The target is the probable RNA 3'-terminal phosphate cyclase-like protein of Arabidopsis thaliana, and the binder is a 118-residue nanobody (VHH).

Target sequence: MVMMKKMKGSQSFRQRLLLSTLSSTPISIDEIRADETIPGLRPHEVNLLRLLEIVTDDAVVDINETGTRLKYKPGTIVGGKNLVHSCSLSRSIGYYLEPLLLLGLFGKKPLSIRLKGITNDPRDASVDTFRSTTLNIIKRFGVPAEDLELKIEARGVAPNGGGEVLLTVPNIKTLSAVHWVEEGMVKKIRGTTFSTRVTSDFEHSMRFAARGIFNNLLPDVHIFQDHRAGAQAGKSPGYGISLAAETTTGCFISADTTVSCERPDETGELDVEKKERSPAEDTGVEVASWLLQEIEKGGVVDSTHQGLLFLLCALSEQDVSKVRVGTLSPYAVETLRNIKEFLGVKFAIKPDPLTGTVILKCTGSGLINLSRKLS

Starting nanobody: EVQLVESGGGLVQPGRSLTLSCAASGFTFSSYAYGWYRQAPGKQRELVAAISGGSTLYADSVKGRFTISRDNAKNSIYLQMNSLRPEDTALYYCARGHKYWVTYFDYWGQGTQVTVSS

Here is the predicted structure of the unmutated complex.
Amino acid sequence: MVMMKKMKGSQSFRQRLLLSTLSSTPISIDEIRADETIPGLRPHEVNLLRLLEIVTDDAVVDINETGTRLKYKPGTIVGGKNLVHSCSLSRSIGYYLEPLLLLGLFGKKPLSIRLKGITNDPRDASVDTFRSTTLNIIKRFGVPAEDLELKIEARGVAPNGGGEVLLTVPNIKTLSAVHWVEEGMVKKIRGTTFSTRVTSDFEHSMRFAARGIFNNLLPDVHIFQDHRAGAQAGKSPGYGISLAAETTTGCFISADTTVSCERPDETGELDVEKKERSPAEDTGVEVASWLLQEIEKGGVVDSTHQGLLFLLCALSEQDVSKVRVGTLSPYAVETLRNIKEFLGVKFAIKPDPLTGTVILKCTGSGLINLSRKLS
Amino acid sequence: EVQLVESGGGLVQPGRSLTLSCAASGFTFSSYAYGWYRQAPGKQRELVAAISGGSTLYADSVKGRFTISRDNAKNSIYLQMNSLRPEDTALYYCARGHKYWVTYFDYWGQGTQVTVSS
């Protein structure tokens, strides 16, 4: 008899569903924004539940009339080919990619899914960051490199999206534990600018400004332009830049942002205050400066990838993983709590005062994909 | 007061070896990266090797022949130079830099001369 785990509030919704599904733990969440003007689940949260129904079998989702209570019985992760999901425009595709990458690894079949929506938005990691950095982090845990891929078919920004990506994820049996404590030295920087329904001169301006920051730091800097037109440009004007630094030990550190005129808040309503777009030069400087700050913090991942790193360590084989990170972000601390609550995995945390970084160690939960089928 | 003092240079025959040393003082040694640069007459200063923590980097022209190392207990950085060639003739500088960057160095020693000739 499996006890339903009882929880409250809207926090960690994505991770709670992910960990519930991976651990086969039914959950009940009460008081979801119960005291807010617009109570209950947001459009992107409901949309995530629909995605889970697409990639799993026999999931049971019970939401009350106001959306303030959810009962979720996870299904069996199946995966499959030729899947299509239209993501809510209240958040980007990146909101869905994060849980989907981990779920797809433990599916009965390999996952091939088209995701439609917003590819680039500052509230979530961009599809460029997933391709340049996130996939590389996952591959260190023993995932076959050639079968884990993200293809950007069309770009879309807020408010109207129109972007499309194709995600392929191999099904695996287990994740390997890692010993990953050496950051190395930055040896190259790669990036991508994009523009949709605006002049490609914005990309030139962002690229030029970012290179100005890096010119005195290293010679190997290359930023690609990705100007999209026609059907591949989505339905809204926008531009942005994604940067990744690669180190001598194979670490990737990234930063990105996107500029658009308007975007819906998490309720699906547009913010009535219209923001002016930042000059493209300022956008290039901001992302380059952010990348430098993330590198300066140290660690084998940037602060936004700390949560994913800890999830991978905790899901891995029953052996010790050891990783170095910079200052723990609030999201990373929350991730550690959710991991302990769902998987029973506790991290030993040891600061390194000489470097200003933190070493984390755990014994993985040893998640095994018992339903795995080689396709 | 930050100081980097190189030693170990000299005149050697082609094919022989030298070990350069760099003594560091006036700062927390383990918090930085270190490198060896060289400058031949009429040429630009070029990176030879760098070390940060356990990670090393070498110029293509010296890979397999030169080894950079560090001794945190002695606050010292070393460059073992084997199979020396006339093209290795240069003034060799020890440098301190940022822990995560291969080409940004903020303090330099005065240099030690290495001359390779028969």

The site on the target takes in helix residues N215 to L217, L292, I295 and E296, strand residue T357, and loop residues E182 to V186, L218, P219, G298, G299, L354 and T355. Numbering runs sequentially along each chain, with no antibody scheme. All structures and binding effects here are computed, not measured. Each variant is built on and compared with the working design, the best so far, initially the starting nanobody.

W101->I, in CDR3: probable impairment of predicted binding. A broad aromatic ring gives way to a smaller, branched aliphatic side chain. Neither design can be placed reliably on the target, so contacts offer no explanation. The edit is dropped.

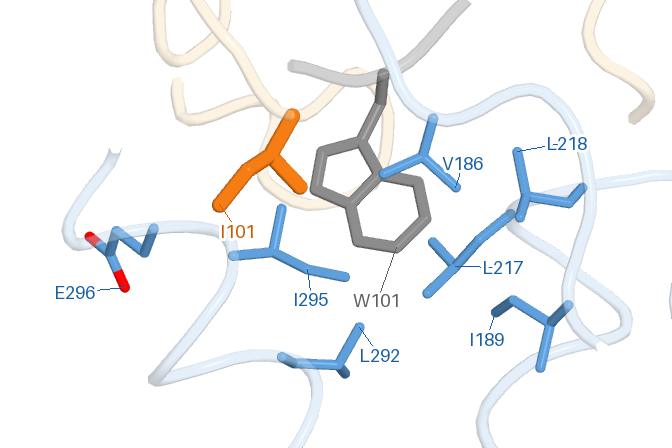
W101->I with the old side chain in gray, the new one in orange and target residues, including V186, L217 and I295, in blue. Each close-up shows one of several predicted models, with close polar atoms joined by dashes; the discussion ignores those that don't recur across predictions.

The variant with S31->Y in CDR1 and W101->L is predicted to bind the target worse. Its placement is also uncertain. Both aliphatic replacements at 101 have now fared poorly, which may indicate a preference for a ring, though the bulkier Y31 could equally be responsible here. Neither edit is kept.

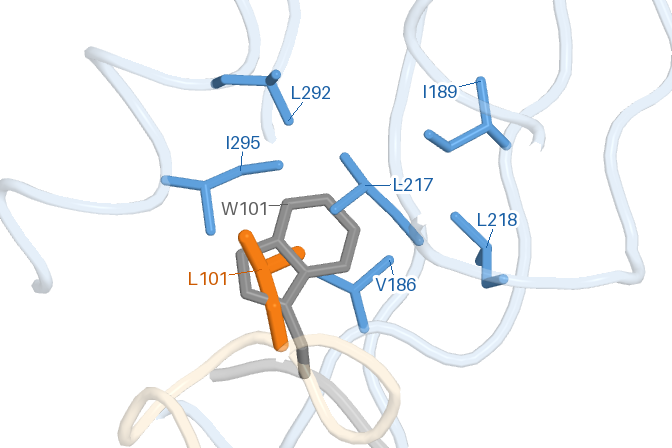
W101->L with target residues V186, I189, L217, L218, L292 and I295.

H98->R, in CDR3, leaves the modelled hold on the target tighter. The nanobody now has a credible placement, in which R98 forms a salt bridge with target E296. Arginine is longer than histidine and dependably positive, which plausibly suits this acidic neighbour. R98 enters the working design.

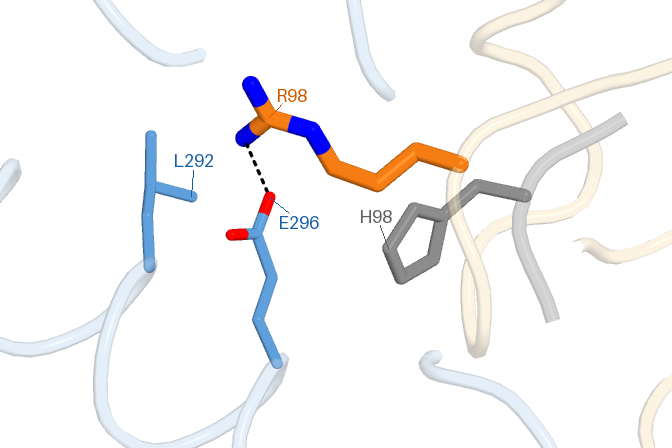
H98->R with target residues L292 and E296.

W101->F with Y104->E, both in CDR3: probable slight improvement in predicted binding. W101 lies against a hydrophobic patch of target V186, I189, L217, L218, L292 and I295. The smaller F101 gives up I189 and L218 but keeps the rest, so a single ring seems sufficient. Y104 touches target L217, whereas E104 also reaches N216, and binder R98 picks up L217. The small gain cannot be divided between the edits, and both carry forward.

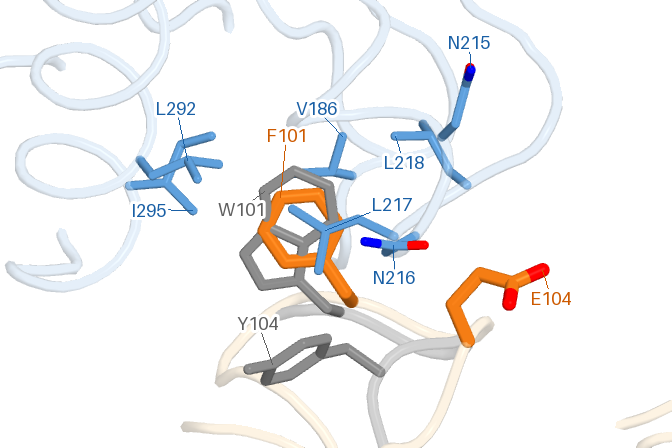
W101->F and Y104->E with target residues including V186, N216, L217 and L292.

The variant with G54->D in CDR2 and E104->Y is expected to bind about as well as the working design. G54 only grazes target E183 and T355, and D54 only grazes R324. The restored tyrosine spreads along target N215 to P219, where glutamate meets just N216 and L217, and binder S30 gains a hydrogen bond to the backbone of target L354. The added contacts bring no net gain, and neither edit is adopted.

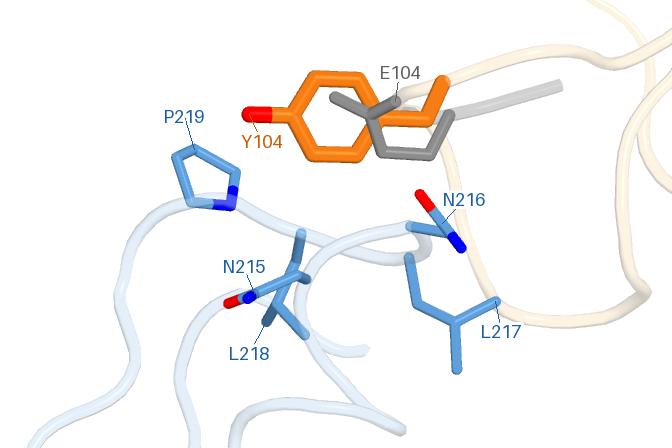
E104->Y with target residues N215 to P219.

L57->I in CDR2, with E104->Y, leaves the computed hold about as it was. I57 rests on target M185, which L57 merely brushes, but binder A50 loses that same methionine, perhaps an even trade. This time Y104 meets only target N216 and L217, as glutamate does. The working design stands.

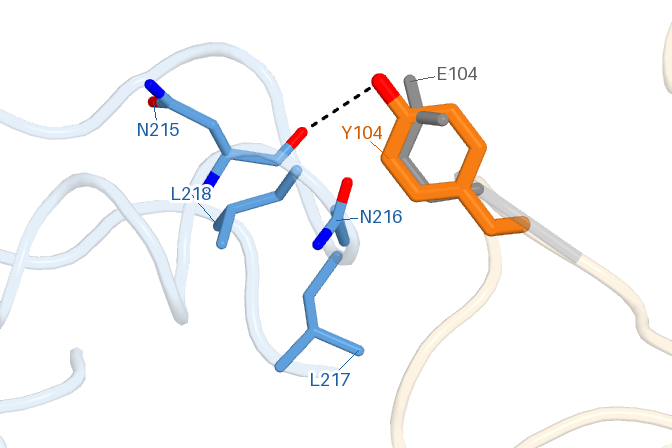
E104->Y with target residues N215 to L218.

S52->T in CDR2, with E104->Y: probable improvement in predicted binding. Threonine keeps the hydroxyl, adds a methyl and sits on target M185 as serine does. Y104 extends beyond target N216 and L217 to L218 and P219, and proline is generally a good partner for an aromatic face. Binder T103 gains contact with L218 but loses its hydrogen bond to the L217 backbone, while binder A50 leaves M185. Neither edit is tested alone, so the gain belongs to the pair, and both are kept.

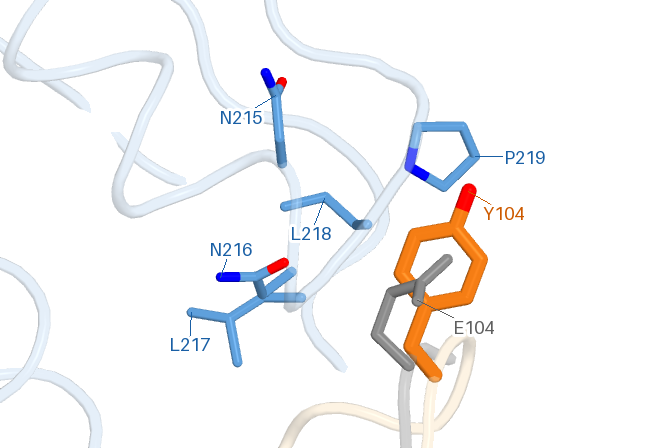
E104->Y beside target residues N215, N216, L217, L218 and P219.

The CDR3 variant with K99->Y, F101->W and T103->I is predicted to bind far worse. In the working design, K99 hydrogen-bonds to the backbone of target T355, F101 covers the hydrophobic patch, and T103 touches target L218 and P219. After the edits, no reliable placement remains. Tryptophan at 101 has been accommodated before, so the trouble may be the combined bulk or the loss of the lysine and threonine. All three edits are discarded.

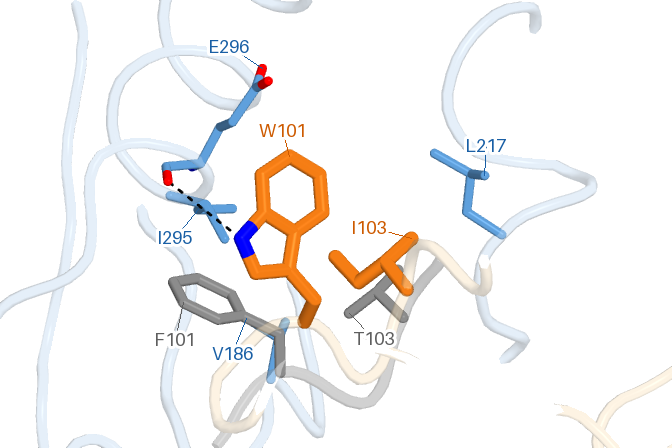
F101->W and T103->I, with the old binder laid onto the new pose, near target V186, L217, I295 and E296.

L57->I with the CDR3 edits F105->M and Y107->V leaves the predicted hold essentially unchanged. Either side chain at 57 lies on target M185, and positions 105 and 107 make no lasting target contact before or after. Binder A50 regains M185 as S55 loses it, and T103 trades target L218 for the hydrogen bond to the L217 backbone. These shifts may cancel, and nothing carries forward.

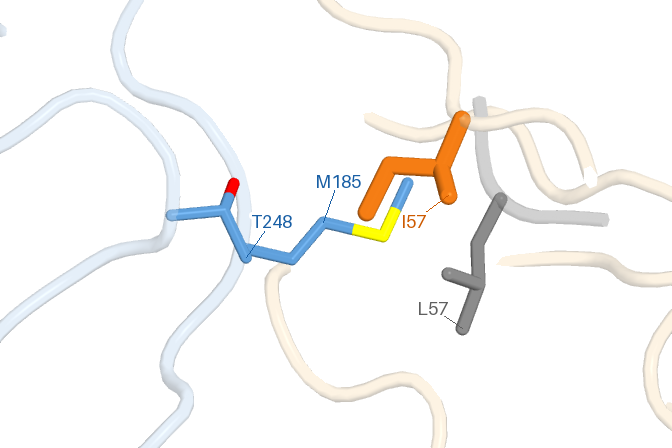
L57->I with target residues M185 and T248.

T52->A with L57->I: probable large impairment of predicted binding. Both positions still touch target M185, so the contacts do not explain the drop. Since I57 has appeared in two neutral variants, suspicion falls on the loss of the hydroxyl at 52, although that edit is not isolated. The pair is rejected.

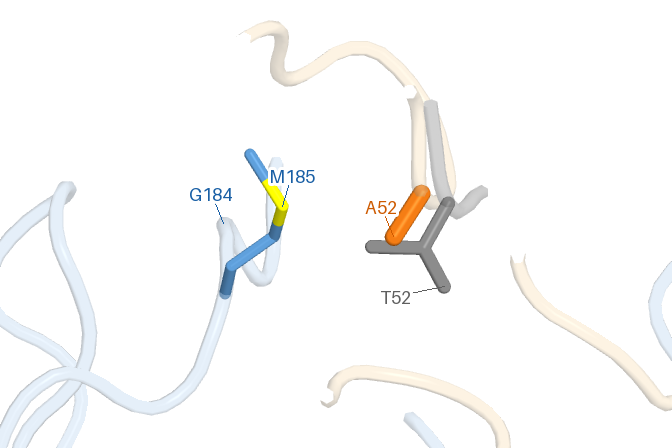
T52->A with target residues G184 and M185.

The variant with T56->I in CDR2 and Y104->W is computed to bind worse. Position 56 only skims target M185 either way. W104 hydrogen-bonds to the backbone of target N216 and stays against N216 and L217, but lacks tyrosine's contacts with L218 and P219. Binder S30 and R98 gain target L354 and L292, respectively. However, L57 loses M185, F101 loses L218, and S55 loses its hydrogen bond to the target G184 backbone. The larger side chains may shift how both loops sit, and neither is retained.

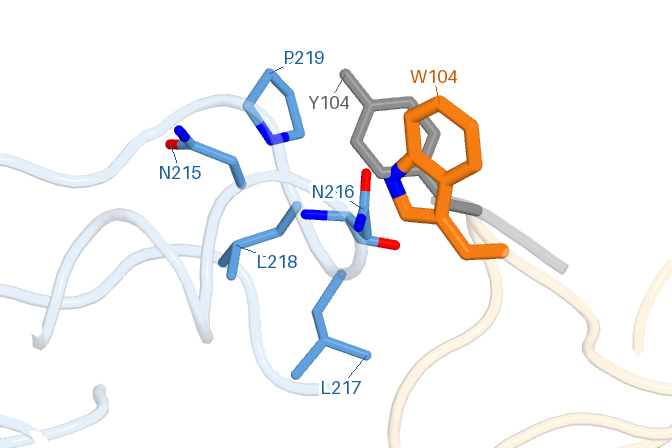
Y104->W with target residues N215 to P219.

L57->I, T103->P and Y107->S together leave the modelled hold looser. I57 reaches target T248 as well as M185, and position 107 still has no stable contact. P103 gives up threonine's contacts with target L218 and P219. Binder K99 also loses its bond to the T355 backbone and F101 loses L218, while A50 replaces S55 against M185. Proline's rigid backbone may distort CDR3, though the other edits could contribute. The working design stays as it is.

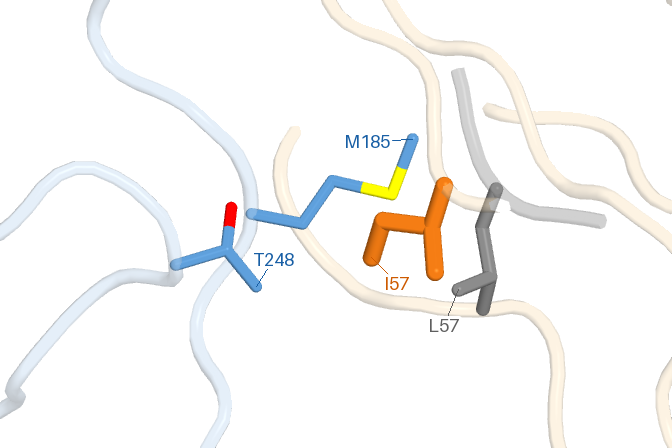
L57->I beside target residues M185 and T248.

T52->S, L57->V, F105->M and Y107->V together: probable improvement in predicted binding. The smaller S52 and V57 both remain on target M185, and 105 and 107 still lack persistent target contact. Binder S55 leaves M185 and gains hydrogen bonds to the side chain and backbone of target E183, while framework N72 bonds to the backbone of target L354. K99 loses its bond to T355, and T103 loses L218. M105 and V107 were part of an earlier neutral variant, so trimming CDR2 may be what allows the new bonds, but no edit is isolated. All four join the working design.

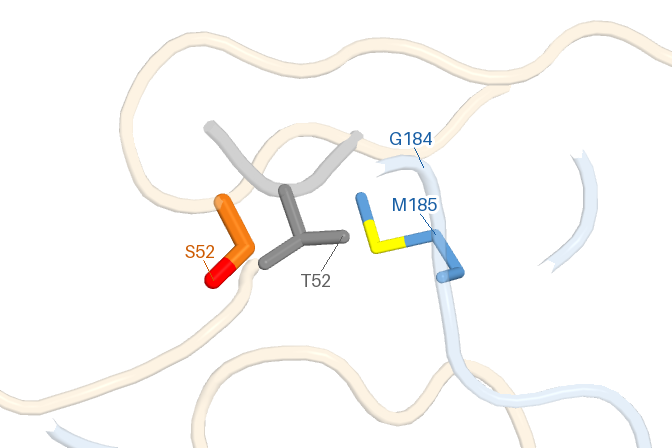
T52->S with target residues G184 and M185.

The S55->H variant, in CDR2, is predicted to bind far worse. Serine hydrogen-bonds to the backbone of target E183 and G184 and to the E183 side chain. Histidine loses those bonds, lying against G184 and M185 and bonding to target T248 instead. Binder V57, N72 and R98 lose target M185, L354 and L217, respectively, and new contacts from S30 to L354 and from R98 to E296 do not compensate. The ring is probably too large to sit where the small hydroxyl does. S55 stays.

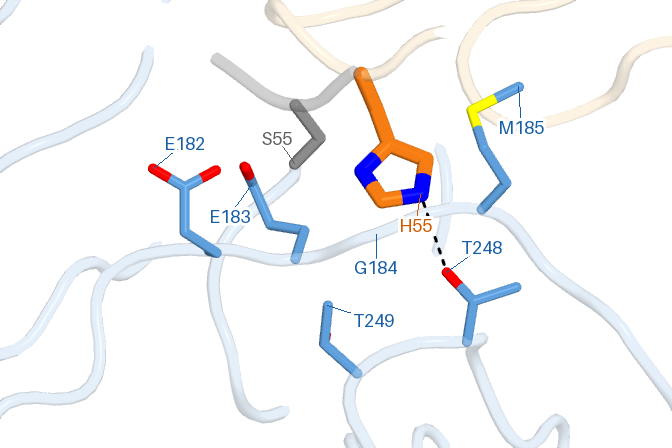
S55->H with target residues E182 to M185, T248 and T249.

The best design overall carries L57->V, H98->R, W101->F, F105->M and Y107->V, with S52 and Y104 back to their starting identities. It is predicted to bind far better than the start, with moderate confidence in the modelled interface.

Final nanobody: EVQLVESGGGLVQPGRSLTLSCAASGFTFSSYAYGWYRQAPGKQRELVAAISGGSTVYADSVKGRFTISRDNAKNSIYLQMNSLRPEDTALYYCARGRKYFVTYMDVWGQGTQVTVSS

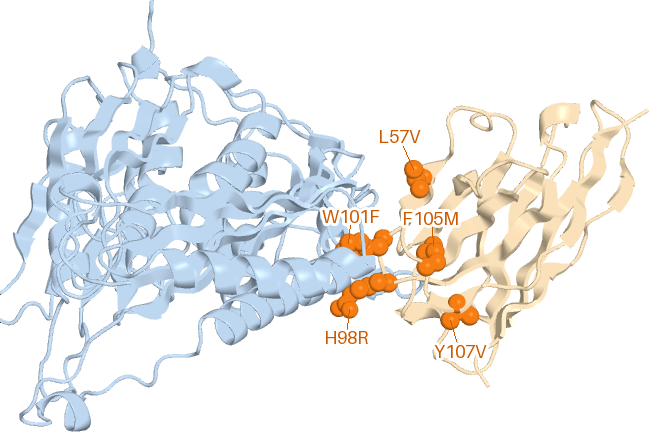
The whole final complex, with the target in pale blue, the binder in pale orange and side chains that differ from the start as orange spheres.

The predictions favor a CDR3 with phenylalanine at 101 on the hydrophobic patch of target V186, L217, L218, L292 and I295. Beside it, the unedited Y100 hydrogen-bonds to target E183 and pairs backbones with V186. T103 bonds to the target L217 backbone, and Y104 lies along N215 to P219, although glutamate is tolerated at 104. Arginine at 98 is the only gain traced to a single edit. It first forms a salt bridge with target E296 but finally rests on L217 and L292, so its length may matter alongside its charge.

In CDR2, the predictions favor small side chains: serine at 55 for hydrogen bonds to target E183 and G184, with serine or threonine at 52 and a compact aliphatic residue at 57 against M185. Framework R70 and N72 add hydrogen bonds to the target L354 backbone. The predictions disfavor histidine at 55 and isoleucine at 101. Less certainly, because the evidence comes from combined edits, they also disfavor alanine at 52, leucine at 101, proline at 103, tryptophan at 104 and enlarging several CDR3 side chains at once.